The target, a DUF222 domain-containing protein from Gordonia (possibly a single domain of it): MQELHRITTELQTVDLTQCSDAEIVDVAAETERAIARLTFAGDRQLVEATERDLPRKTGHRSVIQFMTHRLRVAHPMRRRDQMSATATFPNLTGEPLPESPQV

The starting design, a 92-residue minibinder: PSDSEVLDELLDSFLKSVEESDEKLVSITIEVEWNGKKKTIQLAFVKASEENPPFLKIYIPQLQKVIIVEDGDTAEELIEDGKEQIKEVLNQ

Co-folded model of the target and the binder:
Amino acid sequence: MQELHRITTELQTVDLTQCSDAEIVDVAAETERAIARLTFAGDRQLVEATERDLPRKTGHRSVIQFMTHRLRVAHPMRRRDQMSATATFPNLTGEPLPESPQV
Amino acid sequence: PSDSEVLDELLDSFLKSVEESDEKLVSITIEVEWNGKKKTIQLAFVKASEENPPFLKIYIPQLQKVIIVEDGDTAEELIEDGKEQIKEVLNQ
């Protein structure tokens, strides 16, 4: 968690006025890809929380109420759909495949 | 057939499954060979509801790549865009 906080703080403070047009587009695209990966990790966390019945154990009537009130998710029904889609994936860890041959 | 054609055929088959299903959420895991390397592509399509538009979620575990395709109104549009995005990621 400390490392994630450090990296996101650096991104929030980078001086974009020094970037070319192409660099801005590239950074925005990389940022969107990182958001997708973090959302996926969060989906896995929500699946685990649901399996442990944590919304009820923490005083919420549903996972939607838990997302809204405990996690402050802006669009909880969309977030639930994202979680449900991720829950269908049987292989969340990649089997190691050989990288391209080293030199 | 080329690796690209095999991928297209598999996603076209998935599109048919989405269109034939009454379920809100349709998913499949496919395995392809891409440039001599085995890849696993996990696909989940969530149909539109009164609250949310449809989307396609894609996970490629060997690359740890997550793709969310939501710029489209139909399963056909989203899955066609998904084909292109998968190929872009696999060609990196």

The site is mostly helical and draws on two stretches of the target, R33 to D43 and M77 to T88, plus the loop that begins at F89. It has a nonpolar patch around F40, A85 and F89, and charged side chains at R33, R37, D43, R78 and D81. The binder meets it with four strands and nearby loops. All structures and outcomes described here come from computation, and none has been measured.

## Design 1: A44S

With A44S, the design ranks far lower than the start, which remains the running best. Binder A44, on the second strand, rests against target A85 and F89. With serine there, the binder can no longer be placed confidently on the target. A likely reason is that a hydroxyl is costly to bury against these nonpolar side chains.

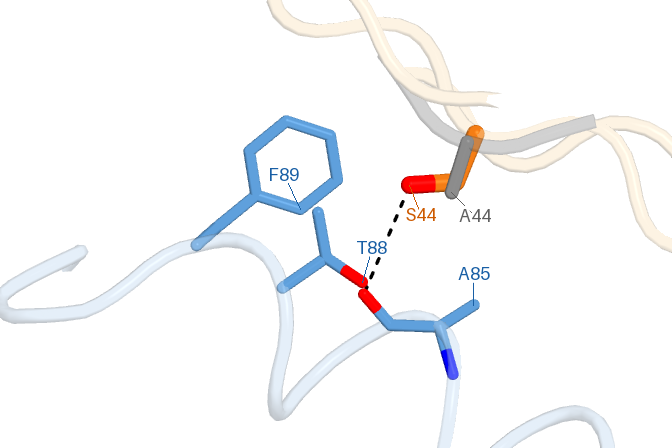
A44S near target A85, T88 and F89, with the old side chain in gray, the new one in orange and target residues in blue. Only one of the repeated predictions is pictured each time, with dashes for its possible hydrogen bonds; the text goes by what most predictions agree on, which may be fewer bonds.

## Design 2: K57L

K57L is predicted to bind better and becomes the running best. On the binder's third strand, K57 forms a salt bridge with target D43, hydrogen bonds to Q82 and T86, and touches A85 and F89. Leucine gives up the polar bonds and lies against A85, T86 and F89. Those bonds probably do not repay the cost of stripping water from a charge in such nonpolar surroundings.

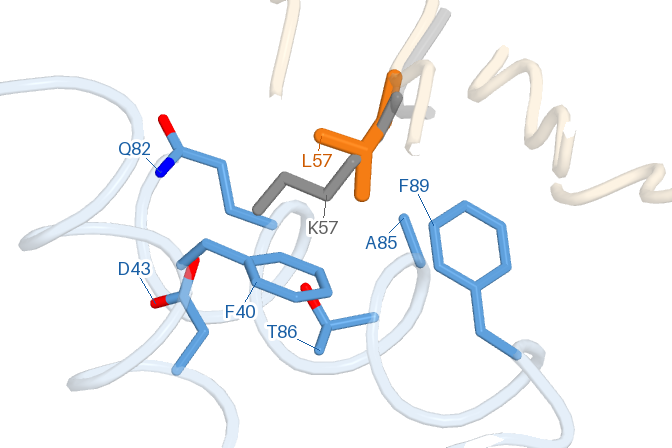
K57L among target F40, D43, Q82, A85, T86 and F89.

## Design 3: A44L

The calculation strongly disfavors A44L, so alanine stays. Its fit against target A85 and F89 gives way to a complex with no reliable arrangement. Leucine is nonpolar but much bulkier, and together with the serine result this suggests a tight space that suits a side chain both small and nonpolar.

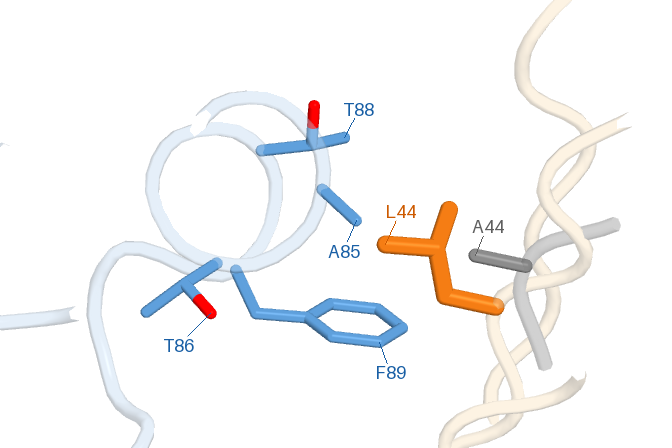
A44L beside target A85, T86, T88 and F89.

## Design 4: K65E

The modelled interaction gets stronger with K65E, which joins K57L in the running best. Binder K65, on the fourth strand, holds a positive charge close to target R33. Glutamate lies against that arginine and forms a salt bridge, so the gain plausibly comes from turning repulsion into attraction. Hydrogen bonds also appear from binder S27 to target T88 and from binder Q42 to the backbone of target P90.

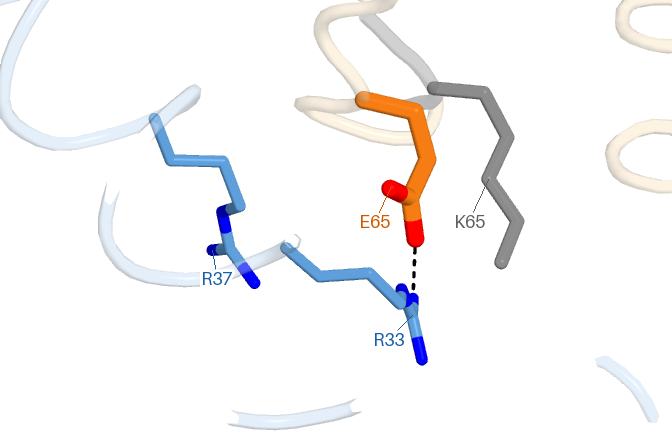
K65E with target R33 and R37.

## Design 5: I68Y

I68Y ranks higher and is carried forward with K57L and K65E. Binder I68, on the fourth strand, only grazes target R78 and Q82. Tyrosine settles against target A36, T39 and Q82 and hydrogen bonds to the backbone of F40, apparently filling space between the two helical stretches. Elsewhere, binder N52 gains a hydrogen bond to the backbone of target M77, while binder F55 and L57 reach target A85 and F40, respectively.

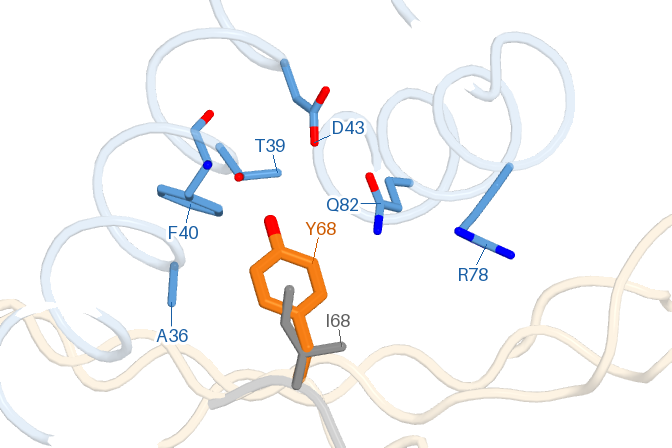
I68Y among target A36, T39, F40, D43, R78 and Q82.

## Design 6: N52E

N52E ranks about level with the running best and is not kept. In a binder loop, N52 touches target R78 and hydrogen bonds to D81 and the M77 backbone. Glutamate exchanges those bonds for a salt bridge with R78, while binder E51 and F55 lose contact with target M77 and A85, respectively. The gains and losses may cancel.

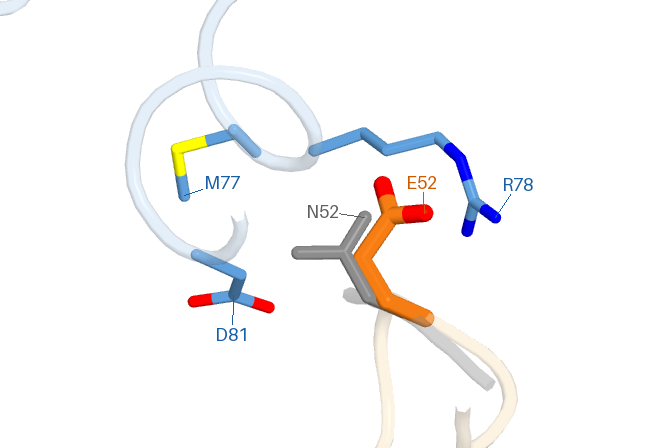
N52E near target M77, R78 and D81.

## Design 7: Q64R

Predicted binding is essentially unchanged by Q64R, and glutamine stays. This fourth-strand binder position hydrogen bonds to target R37 through its own backbone. Arginine preserves that bond and adds no contact, which may explain why the side chain matters little.

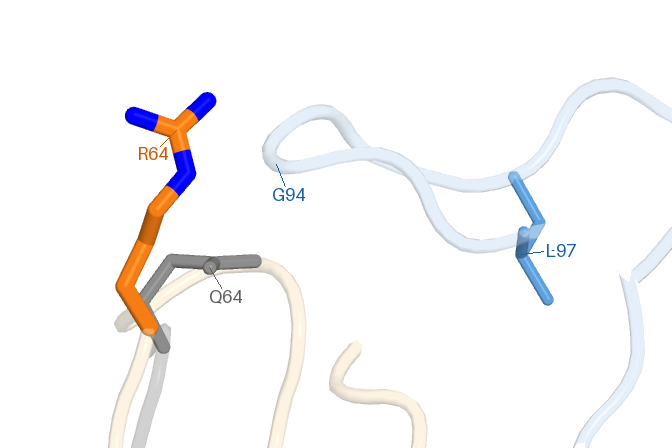
Q64R with target G94 and L97.

## Design 8: L63I

The calculation neither favors nor disfavors L63I, leaving the running best as it is. Neither residue makes a lasting contact with the target from this binder loop, so moving the side chain's branch point presumably has little to affect.

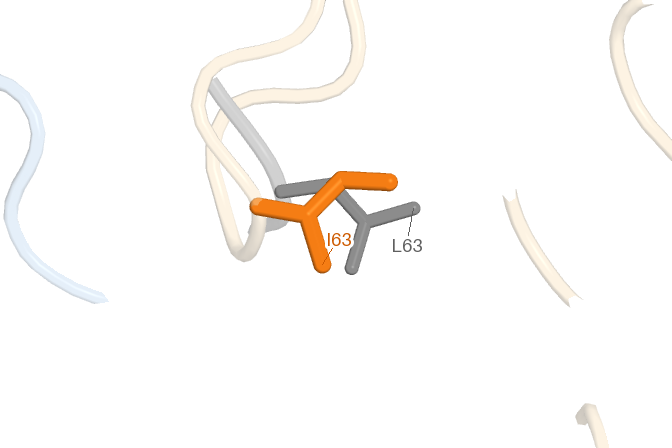
L63I, with no target residue close enough to be drawn.

## Design 9: L57F

L57F is predicted to bind worse, so leucine is retained. Binder L57 touches target F40, A85, T86 and F89, and phenylalanine keeps all but T86. Binder S27 gains contact with target F89, but binder Y59 loses it, and binder F55 parts from target A85. The larger, rigid ring seems to disturb its neighbors, whereas leucine avoids both that bulk and lysine's charge.

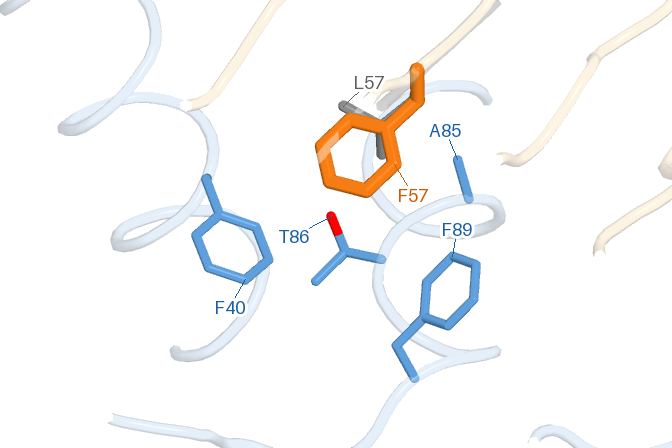
L57F among target F40, A85, T86 and F89.

## Design 10: V46E

With V46E the modelled interaction gets weaker, and the change is dropped. Binder V46, on the second strand, sits against target D81. Glutamate keeps that contact but brings its negative charge close to the aspartate's, making repulsion the likely cause.

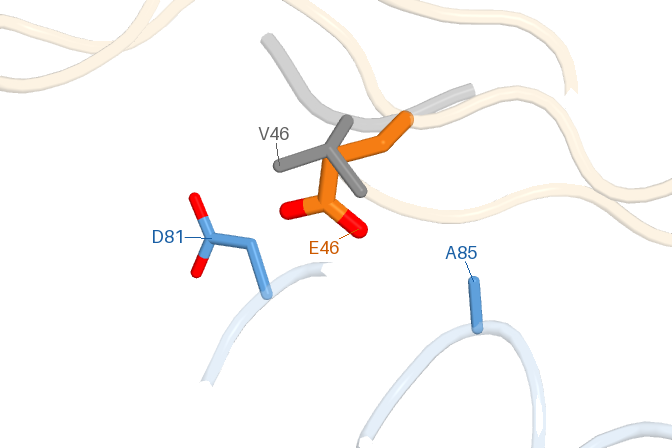
V46E beside target D81 and A85.

## Design 11: Q62N

Q62N makes little difference to the ranking and is not adopted. In the running best, binder loop residue Q62 has no consistent partner on the target. The shorter asparagine touches target L97, but this contact at the margin of the site appears to add little.

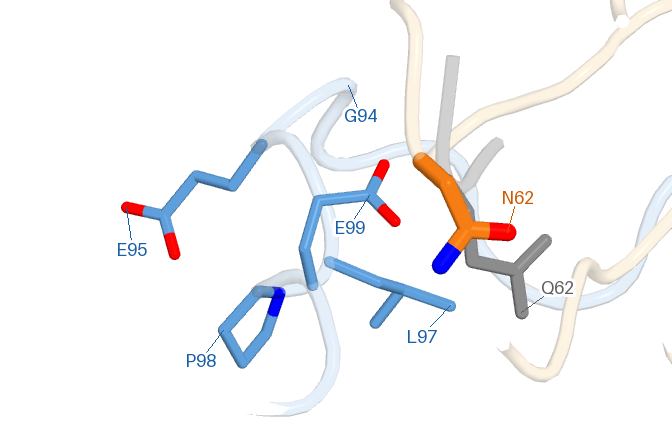
Q62N near target G94, E95, L97, P98 and E99.

## Design 12: N52D

N52D is predicted to bind about as well as the running best, which keeps asparagine. Aspartate still touches target R78 but loses the hydrogen bonds to M77 and D81 and puts a like charge near D81. Binder E51 and F55 also lose their respective contacts with target M77 and A85. The contacts do not explain why these losses go unpenalized.

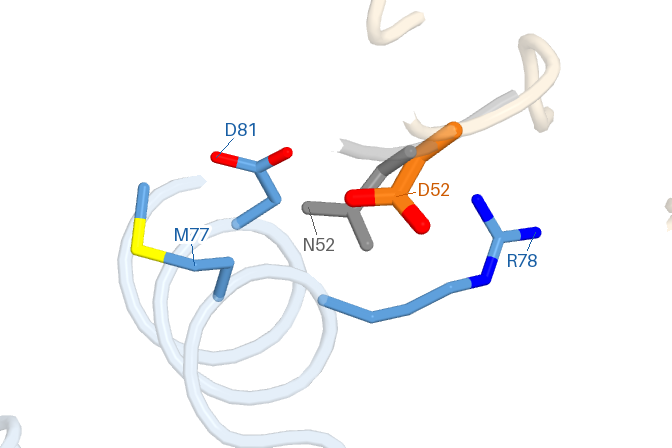
N52D with target M77, R78 and D81.

## Design 13: L43R

The modelled interaction holds steady with L43R, and the change is set aside. Leucine and arginine alike only brush target F89 from the binder's second strand, though binder F55 loses contact with target A85. Side chains alternate sides along a strand, so this one probably points away from the surface that binder A44 meets.

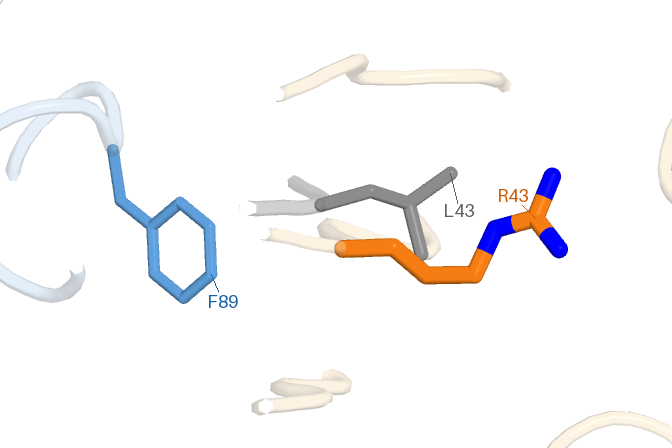
L43R beside target F89.

## Design 14: Q42D

Q42D ranks about the same and is not carried forward. Binder Q42, on the second strand, leans on target F89, and aspartate does too, while binder F55 slips from target A85. The contact with target F89 seems to tolerate a shorter, charged side chain.

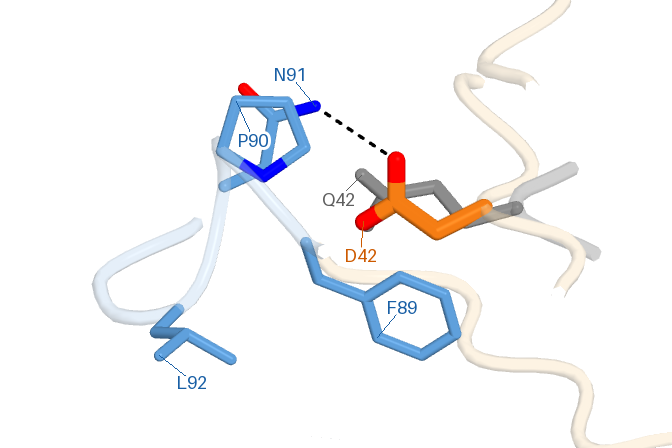
Q42D near target F89, P90, N91 and L92.

## Design 15: E51D

E51D leaves predicted binding much as it is, so glutamate stays. Binder loop residue E51 reaches target M77, which the shorter aspartate no longer steadily does. Binder P61 picks up target G94, and binder F55 loses target A85. These contacts may be minor or may offset one another.

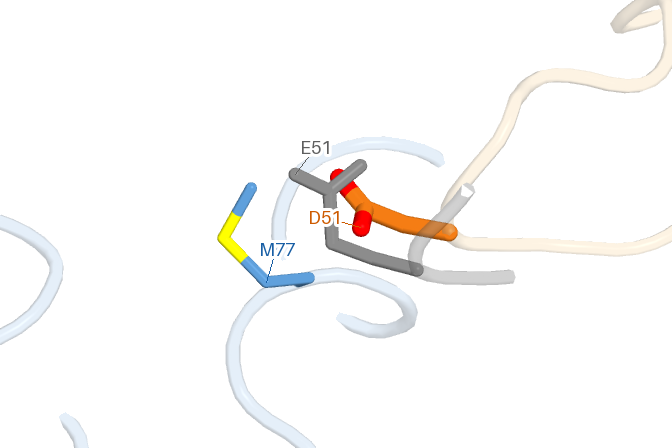
E51D with target M77.

## Design 16: Q42H

The calculation shows no real preference for Q42H, and the running best stands. Histidine keeps glutamine's contact with target F89 and adds one with P90. Since glutamine, aspartate and histidine fare alike, this binder position seems undemanding.

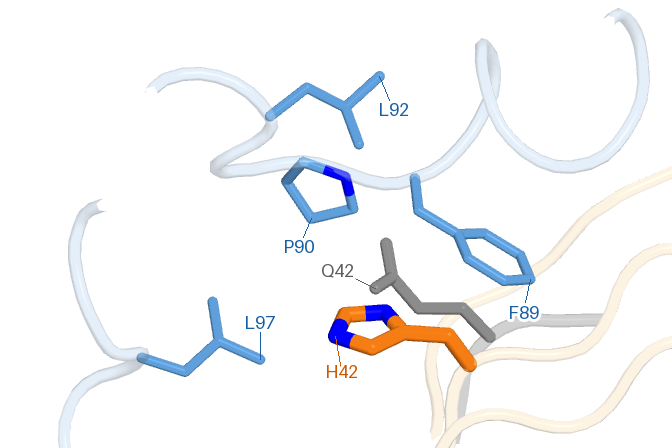
Q42H near target F89, P90, L92 and L97.

## Design 17: Q92D

With Q92D the ranking hardly moves, and the change is not kept. Neither side chain holds a stable contact with the target from the binder's C-terminus, so the added charge probably has little influence on the interface.

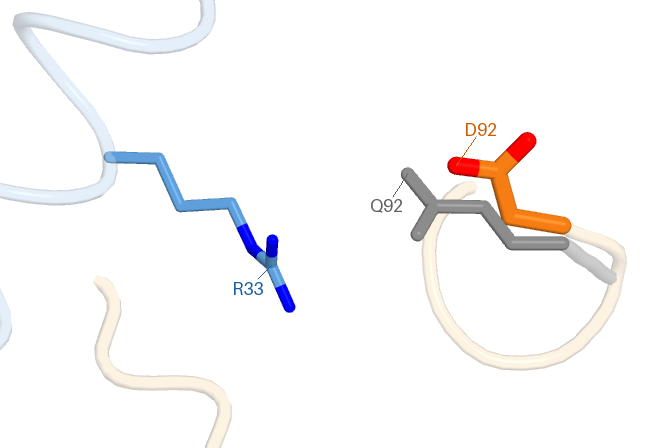
Q92D with target R33.

## The best design and what the target favors

Design 5, which combines K57L, K65E and I68Y, is the best overall. It ranks far higher than the start, and its interface is predicted with confidence.

Its sequence: PSDSEVLDELLDSFLKSVEESDEKLVSITIEVEWNGKKKTIQLAFVKASEENPPFLLIYIPQLQEVIYVEDGDTAEELIEDGKEQIKEVLNQ

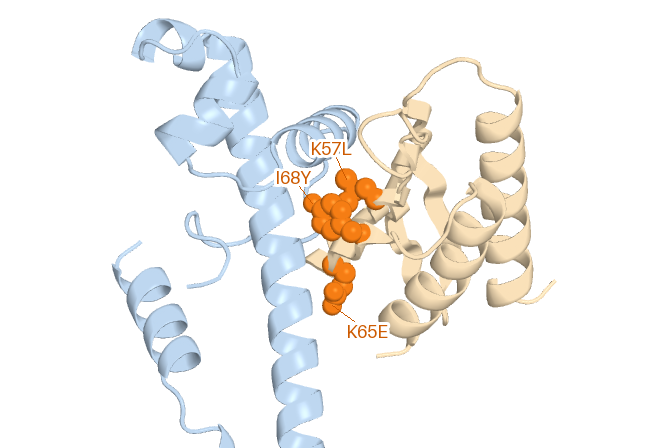
The whole final complex, with the target in pale blue, the binder in pale orange and the side chains that differ from the start as orange spheres.

The predictions favor a closely fitted nonpolar center over target F40, A85 and F89. Binder position 44 is the most sensitive of those tried, with alanine strongly preferred to serine or leucine, and position 57 does better with leucine than with lysine or phenylalanine. On the fourth strand, the calculation favors a tyrosine at 68 spanning both helical stretches and a glutamate at 65 facing target R33. Binder L25, F55, Y59 and V66 supply further packing, and binder K24 pairs with target D81, though none of these is tested by a change.

The changes tried at binder positions 42, 43, 51, 52, 62, 63, 64 and 92 make little predicted difference, even when they add a contact. What the predictions advise against is polarity or bulk at binder position 44, a buried charge or large ring at 57, a positive charge at 65 beside target R33, and a negative charge at 46 against target D81.